User: The target is leucyl/phenylalanyl-tRNA--protein transferase (aat) from Deinococcus radiodurans: MLAHMPAARTFLQHPDPLTREIAEGYAGGSFLMDNGDGLRWYGVPGRALVPLTEDAGLHVARRMRRELKHFRPSVDLAFDEVIAGCRGHLPGSPERDGEWISDELVEIYQHLHTTGLAHSFEVWQGDELAGGVLGLALGGAFIAESKFHRLTNGSKAALIHLAEHLDRQGFALLDAQIQNPHLATLGVYEVTDKEYRRLLRRALALDVEL

The starting antibody Fv, with heavy (HC) and light (LC) chains each numbered sequentially, is: VH: QVQLQESGPGLVKPSQTLSLTCSFSGFSLSTEGVGVGWIRQPSGKGLEWLAYIYWDDEKSYNPSLKSRLTISKDTSKNQVSLKITSVTAADTAVYFCARDLKYEYRGWPDFDYWGQGTLVTVSS VL: DIQMTQSTSSLSASVGDRVTITCRASQGISNYLSWYQQKPGKAVKLLIWAASKLQSGVPSRFSGSGSGTDYTLTISSLQQEDFATYFCQQYYKMPYTFGQGTKLEIK

The two are predicted to dock like this:
């Protein structure tokens, strides 16, 4: 009975109270932001999901497919650098990029990284960090919190490489949370909150690793 | 300093193609995350989004108008163009272009810089 | 679609007045709301984003507040250049929709 616990249950029952609290919020379909008035839990009536493959609906232009081979993917090699990029602390970032990632939220992400819930996904050109994605891995769900680029197409390459990596690892869900018109052009689609929670519950039951 | 300026014909006859140009400075569409959108405002009515074009040449169109719209960019000239085919009196409006930034998954079209607008009248 | 309602279409005030303009969403929008200022023949100006964050270059007399479905733009001491039409936009769920506007006029 206690010999095996799926990866999501590991966090939902984690001895660290903060890790349990955060895992519970995300497992319930919420996400954290700090929009200038402190940390709050947010939800949306329509949830944005990224197809994991072109067959499932991910749109990857032929030119972008060729460019992808110039970006080498990795997991958890540059976590703090990815957070800094997502906050707009790297050259070339827009002023408002990552504004919702307060100092308090950075500390939370760093803590969740030590307990294995928060991760970075990187893409490199040579030794240069070209872009990345900050997110949470909870069972077979990857919840993408933010992305950044340092080099042209770096964040788009990171997203596509991440989707393909998740597919290879047996994940069921890549969650971009909030839809926008640019994401829609890449094949990102919306589901209702009810359907999202159904899909999330199934993904949380999977025993897969990033 | 970010600036955008619309130009258009002023007057267009019904059934013709309306062509609009947005010229901008202080930013580039070669920069990842950057887009330019077109919005119109018919007299006495609210604002209506028409189309976006993004740094990676991805395009998004208002579905109700998609068959009549074509958006394109010339990154080297800092220009974005919009064409609307088969115009009618319903296309009489002030047309605006505006900058749109999409760096995050939670990036939303929120138009931080707009042009002055250009009036287009479709005479019937 | 999320409907944005500005219940007052026109509002009269004098220079120096404190003015509030309201915007109501047909469902909760979690502070994903912007305020814009429109003057005839001039570029539309973003004032407030994320319900309460002041855009760079906008005077500090402008502020935004609210949560859930109810949002407010406040001008603490009205200036001559503030007579304009103000409208809100939600960016919580596509399609992103605008309020119909509130025209602020000299009394």
């Amino acid at each position: 009975m206690l010999a095996h616990m799926p990866a999501a249950r590991t966090f939902l029952q984690h001895p660290d109270p903060l890790t349990r609290e955060i895992a519970e919020g995300y497992a319930g379909g919420s996400f954290l932001m700090d929009n200038g008035d402190g940390l709050r839990w947010y939800g949306v009536p329509g949830r944005a999901l990224v197809p994991l493959t072109e067959d499932a609906g991910l749109h990857v232009a032929r030119r972008m497919r060729r460019e992808l081979k110039h970006f080498r993917p990795s997991v958890d090699l540059a976590f703090d650098e990815v957070i800094a990029g997502c906050r707009g602390h790297l050259p070339g970032s827009p002023e408002r990029d990552g504004e919702w990632i307060s100092d308090e939220l950075v500390e939370i992400y760093q803590h969740l990284h030590t307990t294995g819930l928060a991760h970075s996904f990187e893409v490199w050109q040579g030794d240069e960090l070209a872009g990345g994605v900050l997110g949470l891995a909870l069972g077979g769900a990857f919840i993408a919190e933010s992305k950044f680029h340092r080099l042209t197409n770096g964040s788009k390459a990171a997203l596509i490489h991440l989707a393909e990596h998740l597919d290879r690892q047996g994940f069921a869900l890549l969650d971009a949370q909030i839809q926008n018109p640019h994401l829609a052009t890449l094949g990102v689609y919306e589901v209702t909150d009810k359907e999202y929670r159904r899909l999330l519950r199934r993904a949380l039951a999977l025993d897969v690793e990033l | 300093q970010v600036q955008l300026q619309e130009s258009g014909p002023g007057l267009v006859k019904p059934s013709q193609t309306l062509s609009l140009t947005c010229s901008f400075s202080g930013f580039s569409l070669s920069t990842e995350g950057v887009g330019v959108g077109w919005i119109r405002q018919p007299s006495g009515k609210g604002l209506e989004w028409l189309a976006y074009i993004y740094w990676d040449d991805e395009k998004s169109y208002n579905p109700s108008l998609k068959s009549r719209l074509t958006i394109s960019k010339d990154t080297s000239k800092n220009q974005v163009s919009l064409k609307i085919t088969s115009v009618t009196a319903a296309d009489t409006a002030v047309y605006f272009c505006a900058r749109d930034l999409k760096y995050e998954y939670r990036g939303w079209p929120d138009f931080d810089y707009w042009g002055q607008g250009t009036l287009v009248t479709v005479s019937s | 679609d999320i409907q944005m309602t500005q219940s007052t279409s026109s509002l009269s005030a004098s220079v120096g007045d404190r003015v509030t303009i309201t915007c109501r969403a047909s469902q909760g929008i979690s502070n994903y709301l912007s305020w814009y200022q429109q003057k005839p023949g001039k570029a539309v100006k973003l004032l407030i984003w994320a319900a309460s964050k002041l855009q760079s270059g906008v005077p500090s007399r402008f502020s935004g507040s609210g949560s859930g479905t109810d949002y407010t733009l406040t001008i603490s001491s009205l200036q001559q250049e503030d007579f304009a039409t103000y409208f809100c936009q939600q960016y919580y769920k596509m399609p992103y929709t605008f309020g119909q506007g509130t025209k602020l006029e000299i009394k």

Model: All structures and binding outcomes here are computed predictions, not measurements.

User: What's the binding outcome of the substitution LC W49F?

Model: A large predicted reduction. Framework residue LC W49 lies against target R96 and E99. With phenylalanine, no reliable binding arrangement emerges, perhaps because the smaller ring offers these charged neighbours no polar group.

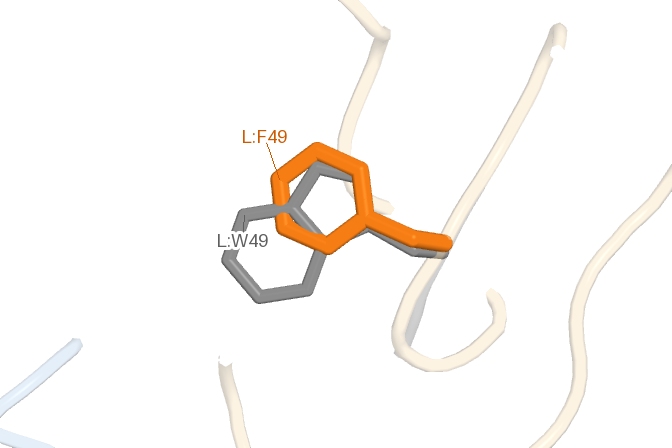
LC W49F, with the old binder overlaid on the new pose; close-ups show old side chains gray, new ones orange and any nearby target residues blue. The close-ups each come from a single predicted structure, whose polar contacts are dashed; a bond that most other predictions lack is treated as absent in the text.

User: Is the LC S30F candidate worse at binding than the start?

Model: Yes, it is predicted to be far worse. LC S30 in CDR-L1 only grazes target G43. Phenylalanine may be too bulky there, but the resulting complex is too uncertain to tell.

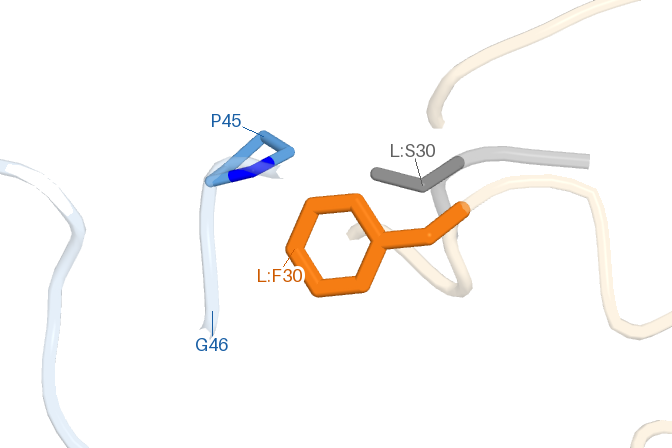
LC S30F overlaid, with target P45 and G46.

User: What does LC M94V do to affinity?

Model: It sharply reduces predicted affinity. LC M94 in CDR-L3 rests along target Q179, N180 and P181. Short, branched valine probably cannot span that stretch, and the candidate has no dependable placement.

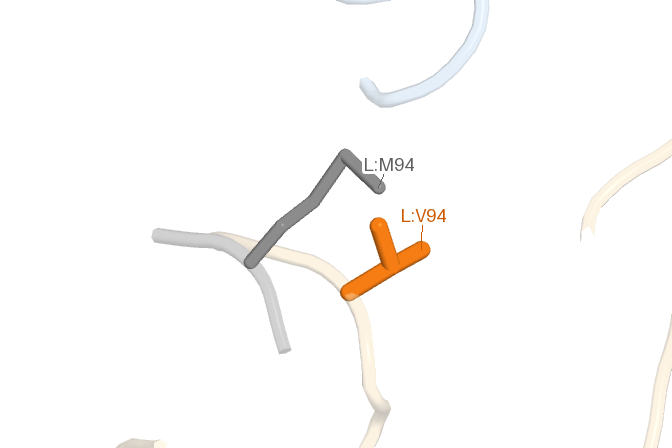
LC M94V overlaid, with no target residue close enough to draw.

User: Would dropping LC W49Y mean missing a better binder?

Model: Yes, it is predicted to bind better and becomes the working design. Tyrosine retains the contact with target R96 and adds a hydrogen bond to target E99. Given phenylalanine's result, the hydroxyl is the likely advantage.

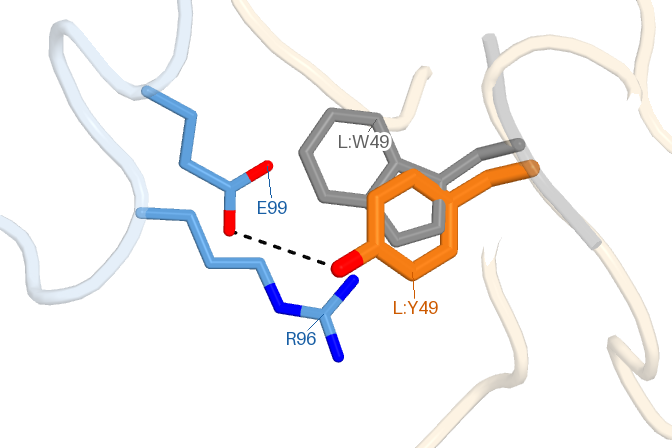
LC W49Y with target R96 and E99.

User: How does HC E104M affect the favourability of binding?

Model: It falls steeply in the prediction. HC E104 in CDR-H3 forms a salt bridge with target K147, although it sits near the like-charged target D97. Methionine leaves the binding mode unresolved, suggesting that the attraction outweighs the repulsion.

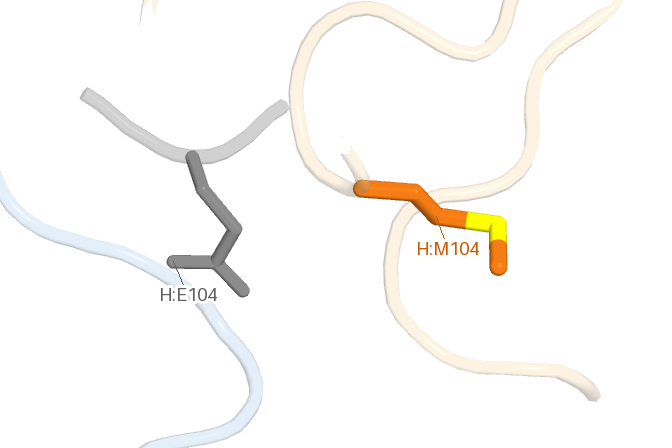
HC E104M overlaid, with no target residue close enough to draw.

User: Does HC Y103H leave binding better or worse than in the working design?

Model: Far worse, as modelled, with no trustworthy pose. HC Y103 in CDR-H3 merely brushes target K147 and N180, so its contacts do not explain the loss.

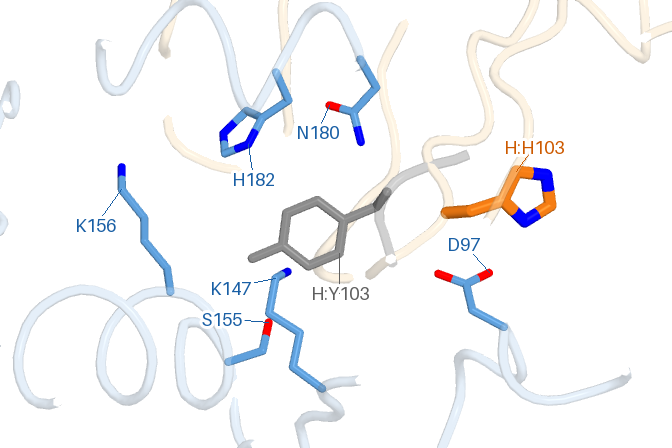
HC Y103H with target D97, K147, N180 and H182 among its neighbours.

User: What's the outcome of HC D56S?

Model: A large reduction in predicted binding. HC D56 in CDR-H2 makes a salt bridge to target K156 and a hydrogen bond to target H182. Serine cannot supply the charge, which may be why no convincing complex forms.

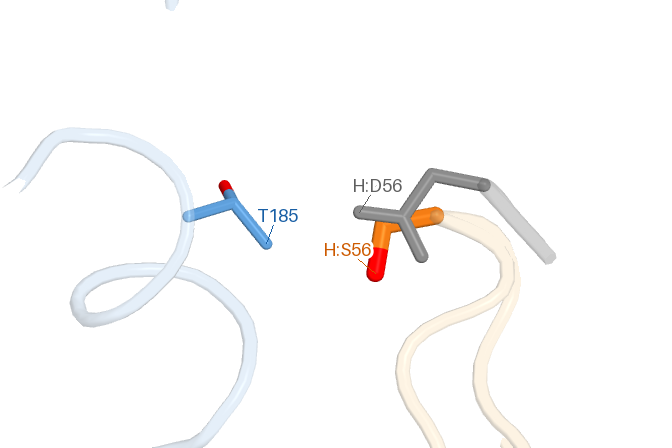
HC D56S overlaid, with target T185.

User: Is the candidate combining HC Y105F and LC Y96Q worse than the working design?

Model: No, it is predicted to bind far better, and both substitutions carry forward. In CDR-H3, HC F105 keeps tyrosine's contacts with target A144, E145, S146, K147, A176 and L183, and adds target L159. This partly hydrophobic pocket may prefer a ring without a hydroxyl.

In CDR-L3, LC Q96 stays against target P181 but loses tyrosine's hydrogen bond to the target Q179 backbone. Elsewhere, LC Y49 loses its contacts with target R96 and E99. Neither substitution can be credited alone.

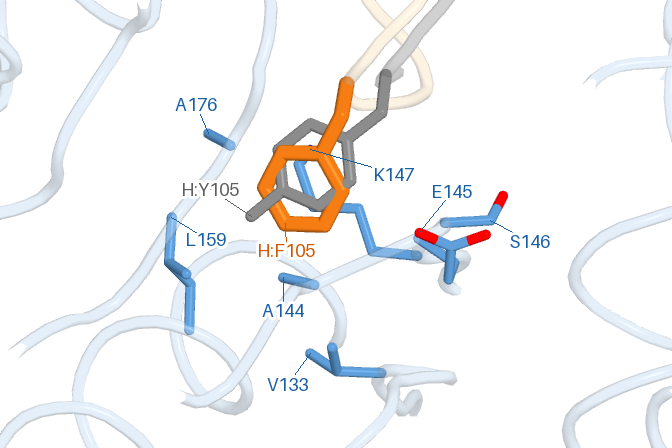
HC Y105F with target V133, A144 through K147, L159 and A176.

User: What does LC A50D do to affinity?

Model: It leaves predicted affinity about the same and is not kept. LC A50 in CDR-L2 has no consistent target contact, and aspartate only skims target N35, apparently adding little.

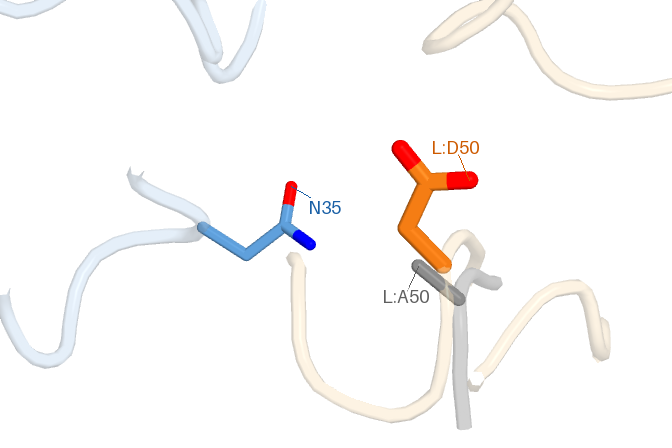
LC A50D with target N35.

User: Would I miss a better binder by dropping LC A50L?

Model: No, predicted binding declines. Unlike alanine, leucine just reaches target I178, but HC F105 loses target L183 and LC M94 loses target P181. The hydrophobic bulk may nudge the binder away from more useful contacts.

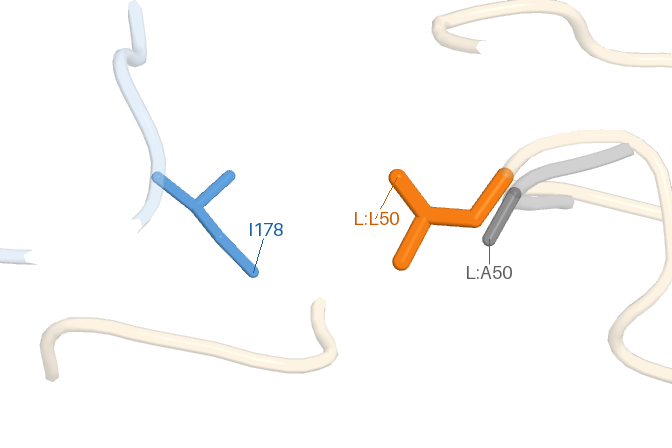
LC A50L overlaid, with target I178.

User: How is the favourability of binding affected by LC K93H?

Model: It is computed to go down. LC K93 in CDR-L3 lightly touches target E190, whereas histidine makes no lasting contact. Lysine's reach and positive charge probably suit that acidic neighbour better.

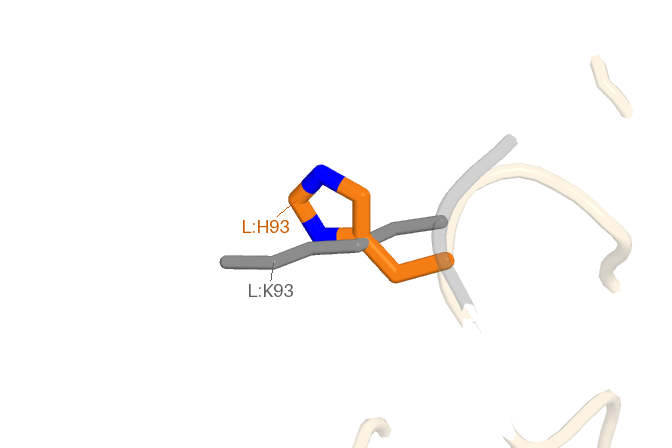
LC K93H overlaid, with no target residue close enough to draw.

User: Tell me whether HC F105M with LC Q55Y binds better or worse than the working design.

Model: Worse, by prediction. Methionine gives up the ring's contacts with target A144, L159 and L183. In CDR-L2, tyrosine leans on target D97, which glutamine hardly reaches. A less filled pocket is a plausible cause, but the two effects cannot be separated.

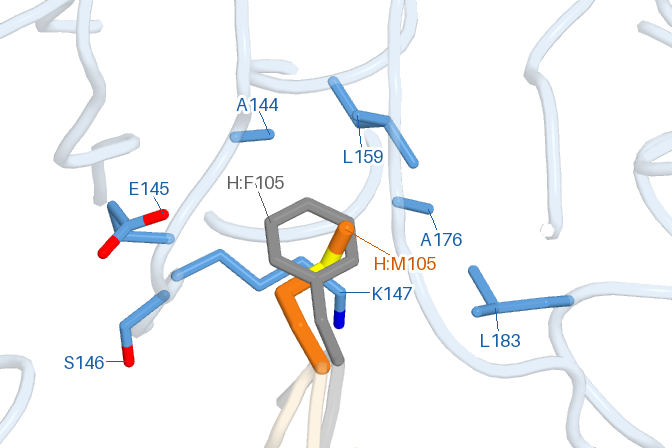
HC F105M with target A144 through K147, L159, A176 and L183.

User: What's the binding outcome of HC E104Q?

Model: A large predicted reduction. In the working design, HC E104 now forms a salt bridge with target R96 and hydrogen bonds with target W100 and S146. Glutamine keeps the target S146 bond and adds others to target K147 and N180, but the salt bridge disappears and the binder shifts. Together with the methionine result, this suggests that the negative charge matters.

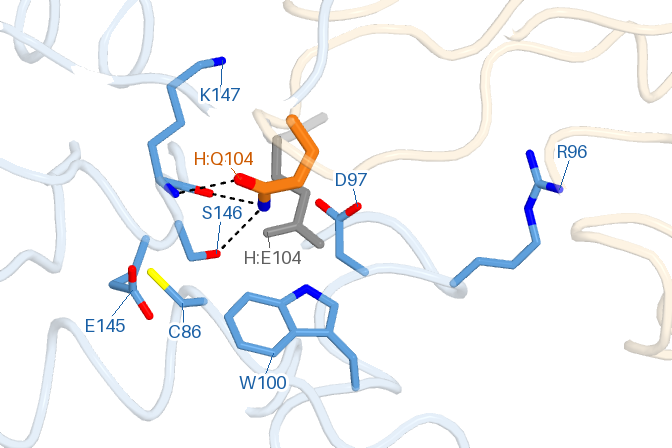
HC E104Q with target R96, W100, S146 and K147 among its neighbours.

User: Is the candidate with HC K59L and LC Y92L worse than the working design?

Model: No, it is predicted to bind better, and both substitutions are kept. HC position 59 in CDR-H2 grazes target T185 with either side chain. In CDR-L3, LC L92 sits against target E190, whereas tyrosine contacts target P45. HC D112 also ceases to lie near the like-charged target D97, possibly easing repulsion. Each substitution's share is unknown.

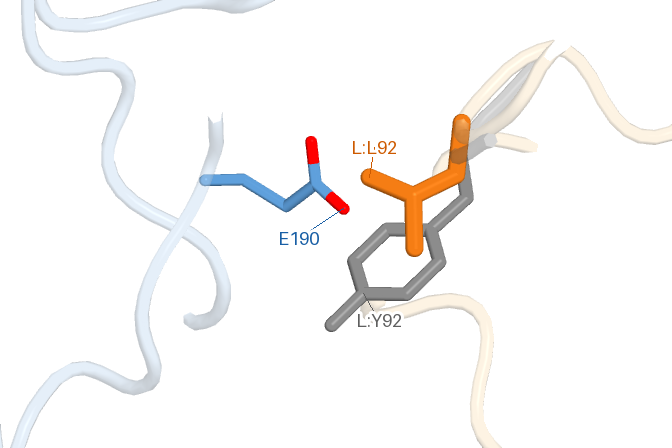
LC Y92L overlaid, with target E190.

User: Which design is best overall?

Model: The one carrying HC K59L and Y105F with LC W49Y, Y92L and Y96Q. It has a confidently modelled interface and is predicted to bind far better than the start.

Its sequence is: VH: QVQLQESGPGLVKPSQTLSLTCSFSGFSLSTEGVGVGWIRQPSGKGLEWLAYIYWDDELSYNPSLKSRLTISKDTSKNQVSLKITSVTAADTAVYFCARDLKYEFRGWPDFDYWGQGTLVTVSS VL: DIQMTQSTSSLSASVGDRVTITCRASQGISNYLSWYQQKPGKAVKLLIYAASKLQSGVPSRFSGSGSGTDYTLTISSLQQEDFATYFCQQYLKMPQTFGQGTKLEIK

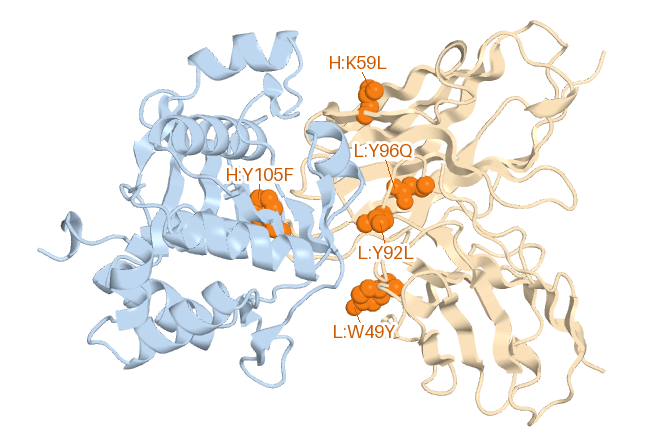
The final complex, with the target pale blue, the binder pale orange and side chains that differ from the start as orange spheres.

User: What does this target want from a binder?

Model: The predictions favour an interface centred on CDR-H3: phenylalanine at HC 105 in the pocket lined by target A144, L159 and L183, an acid at HC 104, and tyrosine over histidine at HC 103. HC R106, never varied, pairs with target E145. Acidic HC D56 and E58 meet target K156 and H182.

On the light chain, they favour tyrosine at LC 49, a small residue at LC 30, lysine at LC 93 facing target E190, and the long methionine at LC 94 against target P181. HC L59, HC F105, LC L92 and LC Q96 have support only from paired substitutions.

They argue against neutralising HC D56 or E104, shortening LC M94, placing phenylalanine at LC 49, and adding hydrophobic bulk at LC 30 or 50.